Q: A tryptophan flanked by a lysine and an arginine marks a site on this target, a BON domain-containing protein from Latescibacteria bacterium DG_63.

The target sequence is: MSVEDYRINAQVRAALVRRWIDTSRLHVGTVNRVVYLNGVLCQTYRPRRDDAKDEINSMLSLIKKVEHDIKAIQGVRDVVFGLTNFKKRGGKWRVVARM

The starting nanobody is: QVQLVESGGGSVQAGGSLRLSCAASGYTSAIFLYGWFRQAPGKEREGVAALNTDDGTTYYADSVKGRFTVSLDNAKNTVYLQMNSLKPEDTALYYCAASLNEDDGSLSEDDYDYWGQGTQVTVSA

Co-folded model of the target and the binder:
């Protein structure tokens, strides 16, 4: 891991913590300034459970913000997601599992 | 997770009717879109009907408009496809599909992430 990749990786982890992401369910890696984010992307505290559609919309808002934050880190060339609860199709995020 | 189980398929003579059912289980309150698809032998799977669970809007392929009706029973988490005036061309394996994602109503299979195993409909001339 280059010095640049180490710095990027640390900044990605900080961005995830700022959004209360449960990093125990994610693997974060950076190679040649490409960020790899694999696993489950969810927050450490529970949303309100009475409105499942609001939960889905909240999850979509979260992944969009995470993607934006990571792409804004200086030196990042790209981000590749291997998430089990989200899929990106035609430039649009989709929730494919609740967690 | 969402699980979908279709039923109600069978054989019928042309001009007859069938009602297909799709029982959904799991995170059903999060479903935004239900769809019905069909695949005839040697053909690609095509969208037949769809229903948006938020506003109740329905969508139909031109080939089934006026003959097929999609509906939802929220209490039973069951979506139905009422098929009237059936033609031999309607012979196919019919699939129920679901999406947790808000989309414009769609008959494209790319908009659906959960699928049942299908139920056979055969229409005799």
């Amino acid at each position: 891991m280059s010095v640049e990749d180490y710095r990027i990786n640390a900044q990605v982890r900080a961005a995830l913590v700022r959004r209360w992401i449960d990093t125990s369910r994610l693997h974060v890696g950076t190679v040649n300034r490409v960020v790899y984010l694999n696993g489950v992307l969810c927050q450490t505290y529970r949303p309100r459970r009475d409105d499942a559609k609001d939960e889905i919309n909240s999850m979509l808002s979260l992944i969009k913000k995470v993607e934006h934050d990571i792409k804004a880190i200086q030196g990042v060339r790209d981000v590749v997601f291997g998430l089990t609860n989200f899929k990106k199709r035609g430039g649009k995020w989709r929730v494919v599992a609740r967690m | 997770q969402v699980q979908l189980v279709e039923s109600g398929g069978g054989s019928v003579q042309a001009g007859g009717s069938l009602r297909l059912s799709c029982a959904a289980s799991g995170y059903t309150s999060a479903i935004f879109l239900y769809g019905w698809f069909r695949q005839a032998p040697g053909k690609e799977r095509e969208g037949v009907a769809a229903l948006n669970t938020d506003d109740g809007t329905t969508y139909y392929a031109d080939s089934v408009k006026g003959r097929f009706t999609v509906s939802l029973d929220n209490a039973k988490n069951t979506v139905y496809l009422q098929m009237n005036s059936l033609k031999p061309e309607d012979t196919a394996l019919y699939y129920c599909a679901a999406s947790l994602n808000e989309d414009d109503g769609s008959l494209s299979e790319d908009d659906y992430d959960y699928w049942g195993q299908g139920t056979q409909v055969t229409v005799s001339a």

How should I read its mutants?

A: Every structure and binding effect described here is computed rather than measured. Numbering runs sequentially along each chain, with no antibody scheme. Edits are in the nanobody, and their contact partners are in the target. Each mutant is built on and compared with the incumbent, the best design so far.

Q: What does A30Y+F32R do in CDR1?

A: Ala30 and Phe32 have no dependable contacts, since the starting design cannot be placed reliably. The mutant ranks higher and becomes the incumbent. Tyr30 lies against target Ala52, Glu55, Ile56 and Arg98, hydrogen-bonding to both charged residues, while Arg32 rests on target Lys53. Either edit could be responsible.

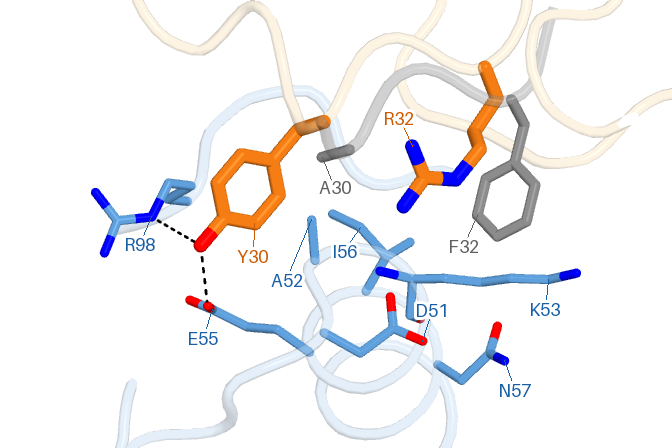
A30Y+F32R near target Lys53, Glu55, Ile56 and Arg98, with old side chains gray, new ones orange and target residues blue. Each close-up shows one of several predicted models, with close polar atoms joined by dashes; only those that persist from model to model count as bonds in the text.

Q: And Y30Q+D103E?

A: Tyr30 has those contacts, and Asp103 in CDR3 forms salt bridges with target Lys92 and Arg94. This mutant ranks far worse and has no reliable placement. Losing the ring or lengthening the acid may spoil the fit.

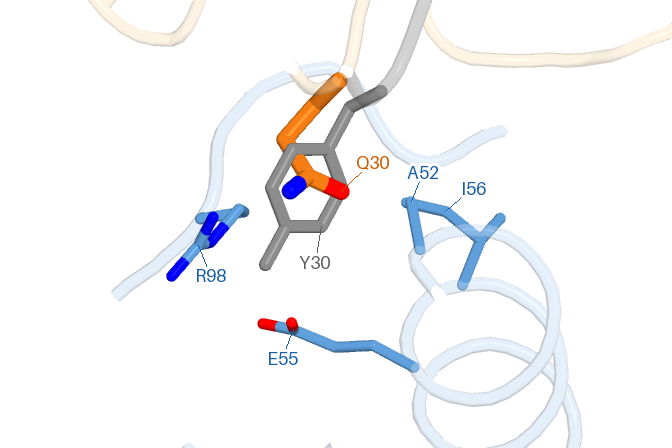
Y30Q beside target Ala52, Glu55, Ile56 and Arg98.

Q: What about Y30H+Y114G?

A: Besides Tyr30, this replaces Tyr114 in CDR3, which hydrogen-bonds to the backbone of target Val96. Predicted binding is much weaker, and the pose is uncertain. Histidine has less reach and glycine no side chain, so both loops may lose support.

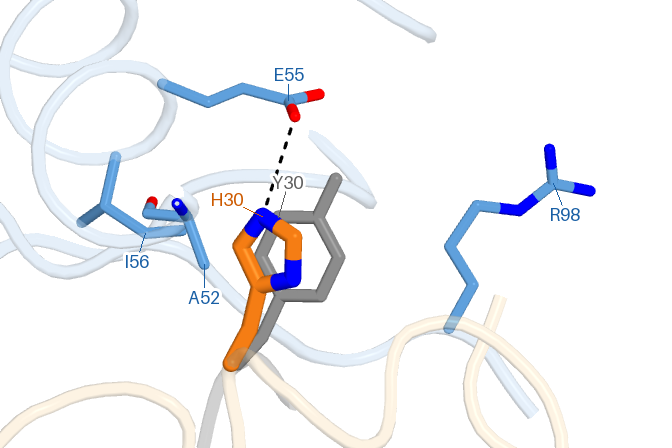
Y30H beside target Ala52, Glu55, Ile56 and Arg98.

Q: How does L100W+N101D fare in CDR3?

A: Leu100 grazes target Ile56, Val95, Val96 and Ala97; Asn101 touches Arg94 and Val95, hydrogen-bonding to the latter's backbone. The pair ranks far lower, with no trustworthy pose. Tryptophan may be too bulky, or aspartate may lack a needed hydrogen-bond donor.

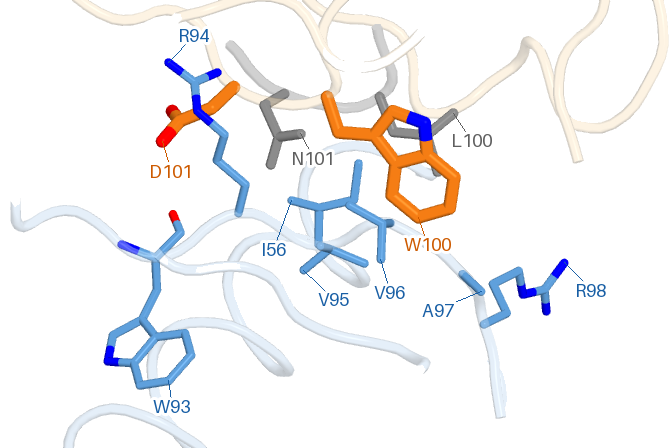
L100W+N101D with target Ile56 and Trp93 through Arg98.

Q: And Y27D+L100F?

A: Tyr27 in CDR1 leans on target Arg98, and Leu100 only brushes its hydrophobic patch. Predicted binding is stronger, so both edits stay. Asp27 adds a salt bridge to Arg98, and Phe100 settles against Ile56 and Ala97. Charge pairing and fuller packing could each contribute.

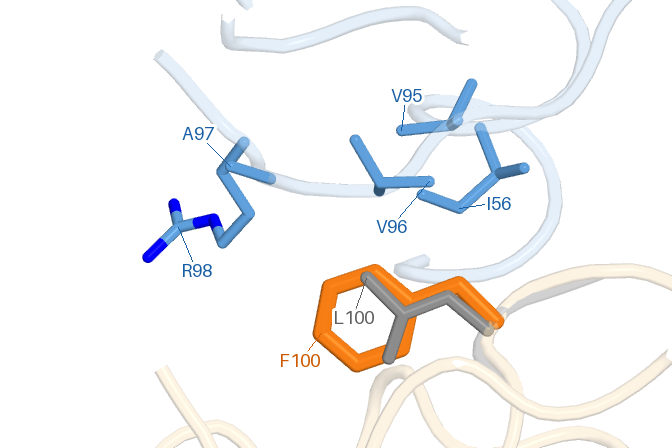
L100F among target Ile56, Val95, Val96 and Ala97.

Q: What happens with Y30T+D110T?

A: Tyr30 still spans the target's helix and Arg98. Asp110 in CDR3 meets target Arg89 through packing, a salt bridge and a backbone hydrogen bond. The pair is predicted to destabilize the complex greatly, leaving no dependable pose. Branched threonine may fit poorly, or the lost charge may matter.

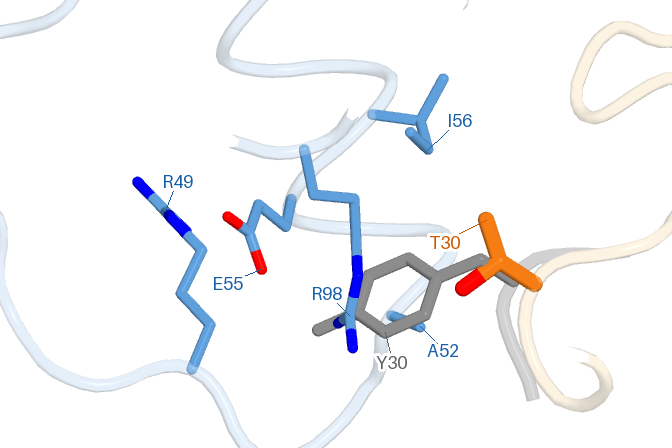
Y30T near target Ala52, Glu55, Ile56 and Arg98.

Q: And Y30A alone?

A: This removes the ring and its hydrogen bonds to target Glu55 and Arg98, restoring the starting residue. It ranks better and is carried forward. Ala30 touches Ile56 and Arg98, binder Arg32 gains a hydrogen bond to target Lys53's backbone, and Phe100 reaches Val95, though binder Asp111 loses a salt bridge to Arg94. A small residue may let the loops settle differently. The ring is dispensable in this background, so its loss alone cannot explain the threonine mutant.

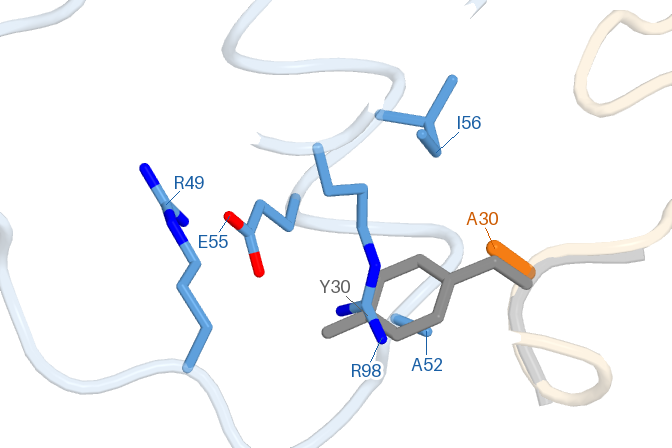
Y30A near target Ala52, Glu55, Ile56 and Arg98.

Q: What does F100V do?

A: Phe100 now covers target Ile56, Val95, Val96 and Ala97. The edit is predicted to weaken binding sharply, and the nanobody cannot be placed with confidence. Valine is probably too short to span this nonpolar surface.

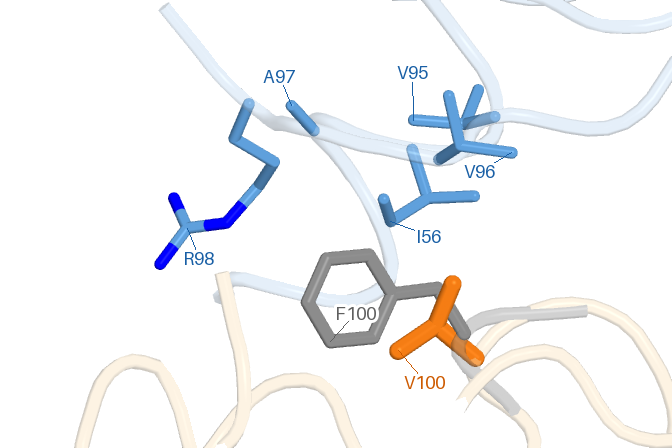
F100V among target Ile56, Val95, Val96 and Ala97.

Q: And its neighbour, S99Y?

A: Ser99 hydrogen-bonds to target Arg94. The mutant ranks far lower, without a credible pose. There is probably too little room for a ring where the small hydroxyl sits.

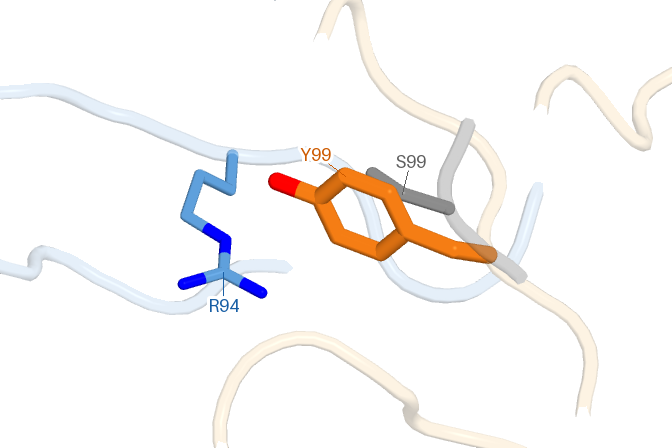
S99Y beside target Arg94.

Q: How about N101P+Y114L?

A: Asn101 touches target Arg94 and bonds to Val95's backbone, while Tyr114 bonds to Val96's. Predicted binding is far weaker, with the placement unresolved. Neither new side chain can hydrogen-bond, and proline may also distort CDR3.

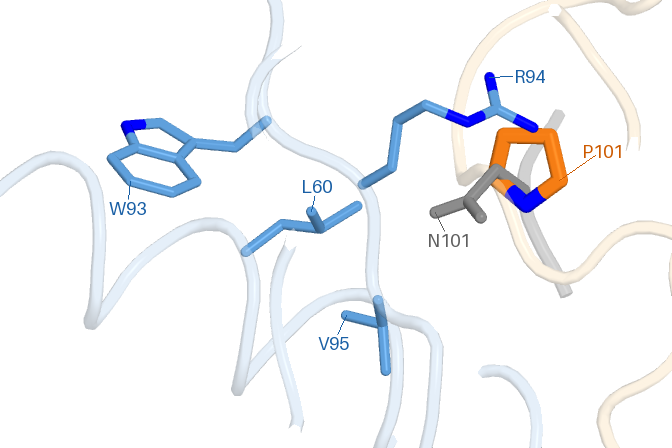
N101P laid onto the earlier design's pose, with target Leu60, Trp93, Arg94 and Val95.

Q: What comes of D27Y+S99G?

A: Asp27 pairs with target Arg98, and Ser99 with Arg94. The mutant ranks much worse. Tyr27 touches Ala52 and Arg98 and hydrogen-bonds to Glu55, but Gly99 has no steady partner. The new contacts apparently cannot repay the lost bonds to the arginines, and glycine may loosen the loop.

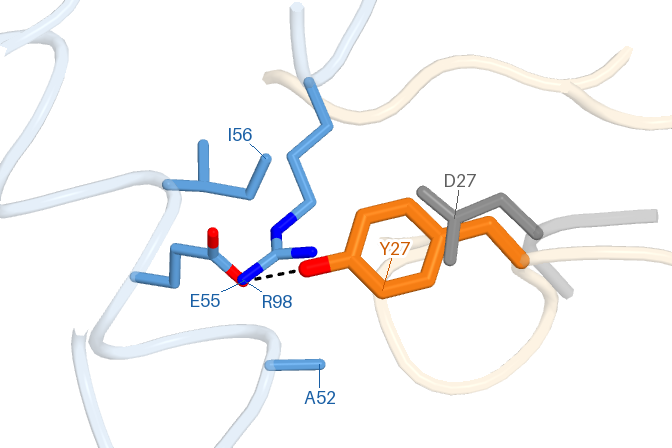
D27Y near target Ala52, Glu55 and Arg98.

Q: And N101Q+Y114F?

A: Asn101 and Tyr114 hold the target backbone at Val95 and Val96. These edits are predicted to stabilize the complex, and both are kept. Gln101 bonds to the backbones of Trp93 and Val95 and touches Leu60 and Arg94; Phe114 trades its hydrogen bond for packing against Val96. The longer amide plausibly reaches the strand better, though its effect is not isolated.

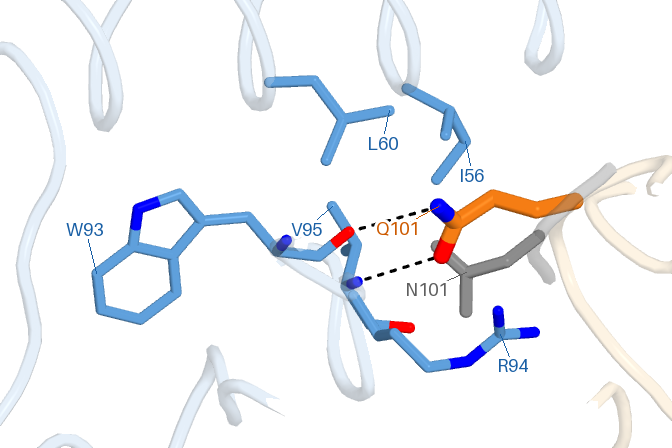
N101Q with target Leu60, Trp93, Arg94 and Val95.

Q: What about D110S+F114Y?

A: Asp110 rests against target Arg89 and bonds to it through the backbone; Phe114 lies on Val96. The mutant ranks lower. Ser110 keeps only the backbone bond, and Tyr114 again hydrogen-bonds to Val96. Lost packing at either position may outweigh contacts gained elsewhere.

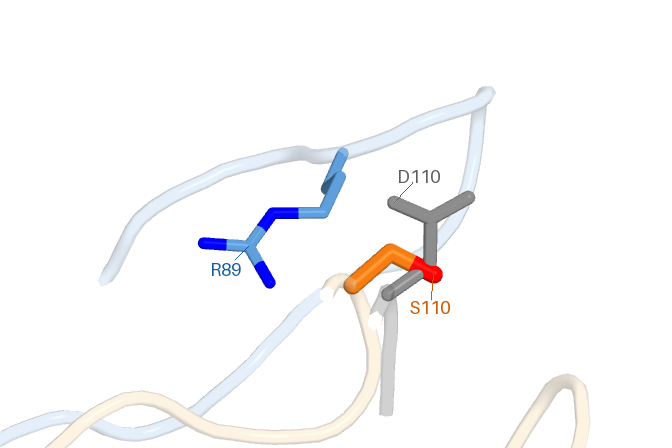
D110S beside target Arg89.

Q: How does D104N+D111E do in CDR3?

A: Asp104 has no lasting contact, and Asp111 makes a backbone hydrogen bond to target Arg94. The pair is predicted to strengthen binding and gives the new incumbent. Asn104 hydrogen-bonds to Lys92, while Glu111 adds a salt bridge to Arg94, probably through its extra reach. Either could supply the gain.

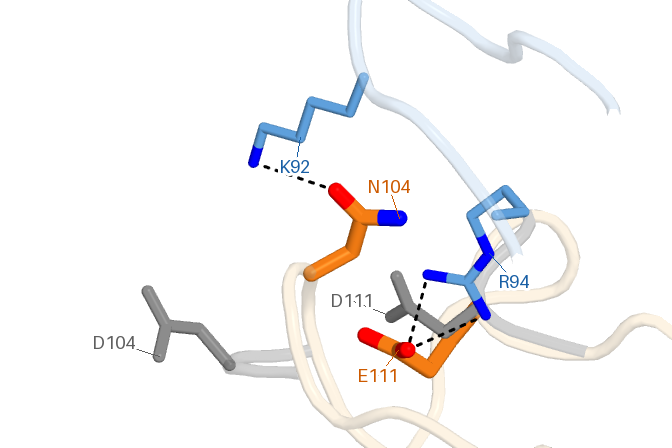
D104N+D111E with target Lys92 and Arg94.

Q: And I31V+D110P?

A: Ile31 in CDR1 skims target Lys53, and Asp110 now has just its backbone bond to Arg89. The ranking is essentially unchanged, so the incumbent stays. Both contacts persist, suggesting that neither side chain contributes much here.

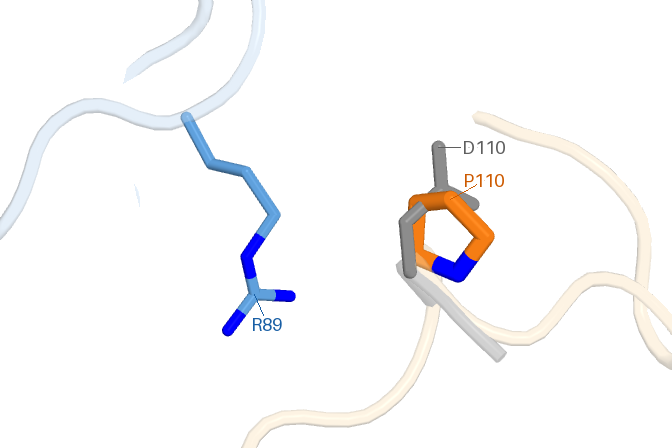
D110P beside target Arg89.

Q: What does R32M+E111R do?

A: Arg32 lies along target Lys53, and Glu111 pairs with Arg94. Predicted binding is weaker. Met32 preserves the packing, while Arg111 keeps the backbone bond but loses the salt bridge. Placing a positive charge by Arg94 is a likely cause, although methionine may share the cost.

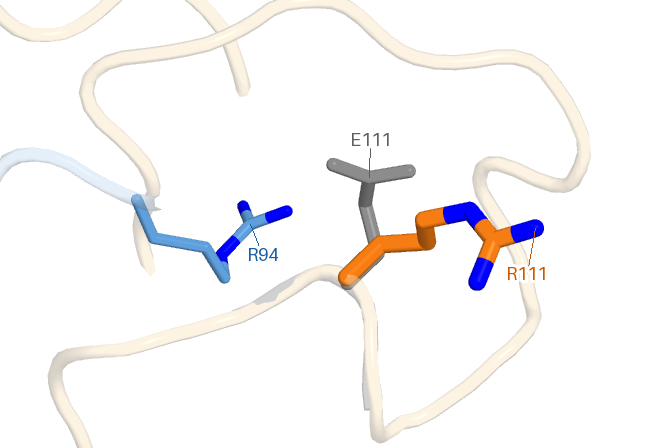
E111R beside target Arg94.

Q: And S29R+F114Y?

A: Ser29 in CDR1 lightly contacts target Ala52, Lys53 and Arg98; Phe114 sits against Val96. This ranks worse. Arg29 only brushes Ala52 and Lys53, and Tyr114 swaps packing for the backbone bond. Arginine may suit these basic surroundings poorly, but both mutants restoring Tyr114 rank lower, which also casts suspicion on that edit.

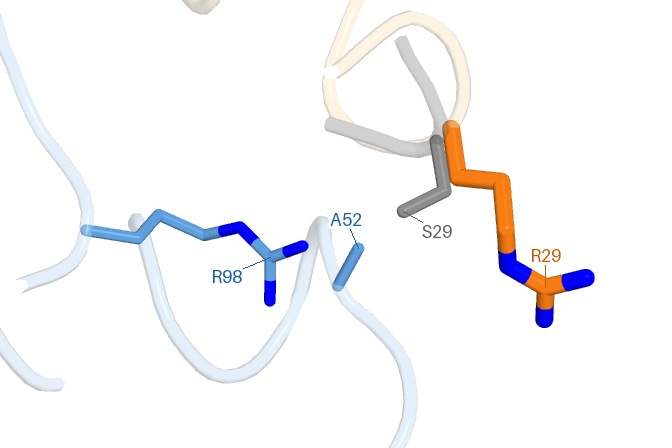
S29R near target Ala52 and Arg98.

Q: What about F100M+E111T?

A: Phe100 covers target Ile56, Val95 and Val96, and Glu111 bridges to Arg94. Predicted binding is much weaker. Met100 misses Val96, and Thr111 retains only the backbone bond, so reduced hydrophobic cover and lost charge pairing may both count.

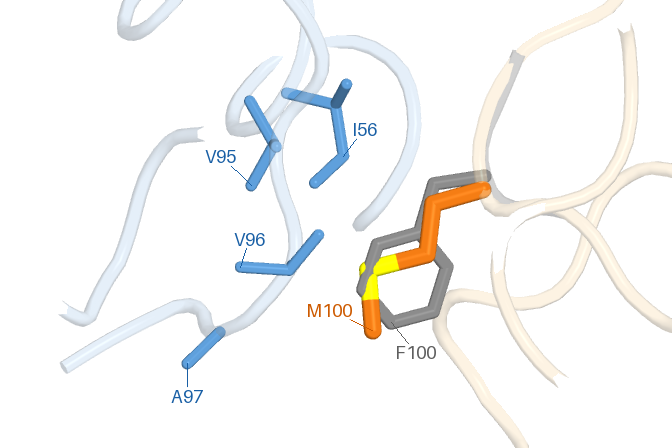
F100M among target Ile56, Val95, Val96 and Ala97.

Q: Which design ranks highest overall?

A: The incumbent, carrying Y27D+F32R+L100F+N101Q+D104N+D111E+Y114F, ranks far better than the start and has a confidently predicted interface.

Its sequence is: QVQLVESGGGSVQAGGSLRLSCAASGDTSAIRLYGWFRQAPGKEREGVAALNTDDGTTYYADSVKGRFTVSLDNAKNTVYLQMNSLKPEDTALYYCAASFQEDNGSLSEDEYDFWGQGTQVTVSA

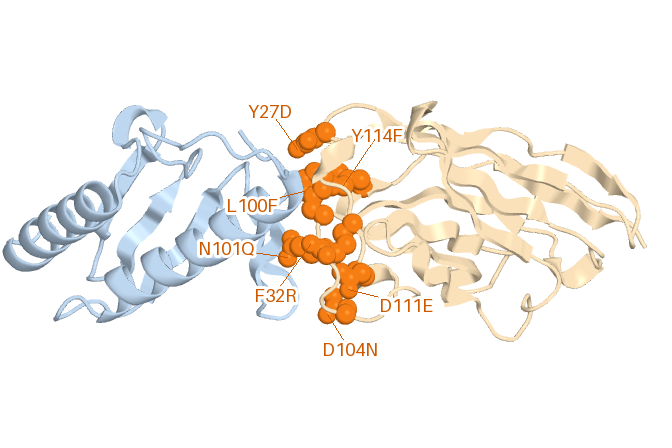
The whole final complex, with the target pale blue, the binder pale orange and side chains that differ from the start as orange spheres.

Q: What does this target want from a binder?

A: The predictions favor a CDR3 that follows the target's strand and covers the adjoining hydrophobic patch. That means phenylalanine at binder position 100 over target Ile56, Val95 and Val96, glutamine at 101 bonding to the strand's backbone, and probably phenylalanine at 114.

They also favor acidic or polar partners for the basic residues nearby. Binder Ser99, Asp103, Glu111 and Asp113 surround target Arg94. Binder Asp27 pairs with target Arg98, binder Asp54 with target Lys53, and binder Asn104 with target Lys92. Alanine suffices at position 30, while 31 and 110 tolerate some change.

The clearest things to avoid are a bulky residue at 99 and a short one at 100. Paired edits suggest, less firmly, avoiding loss of the amide at 101 or of the acids at 27 and 111.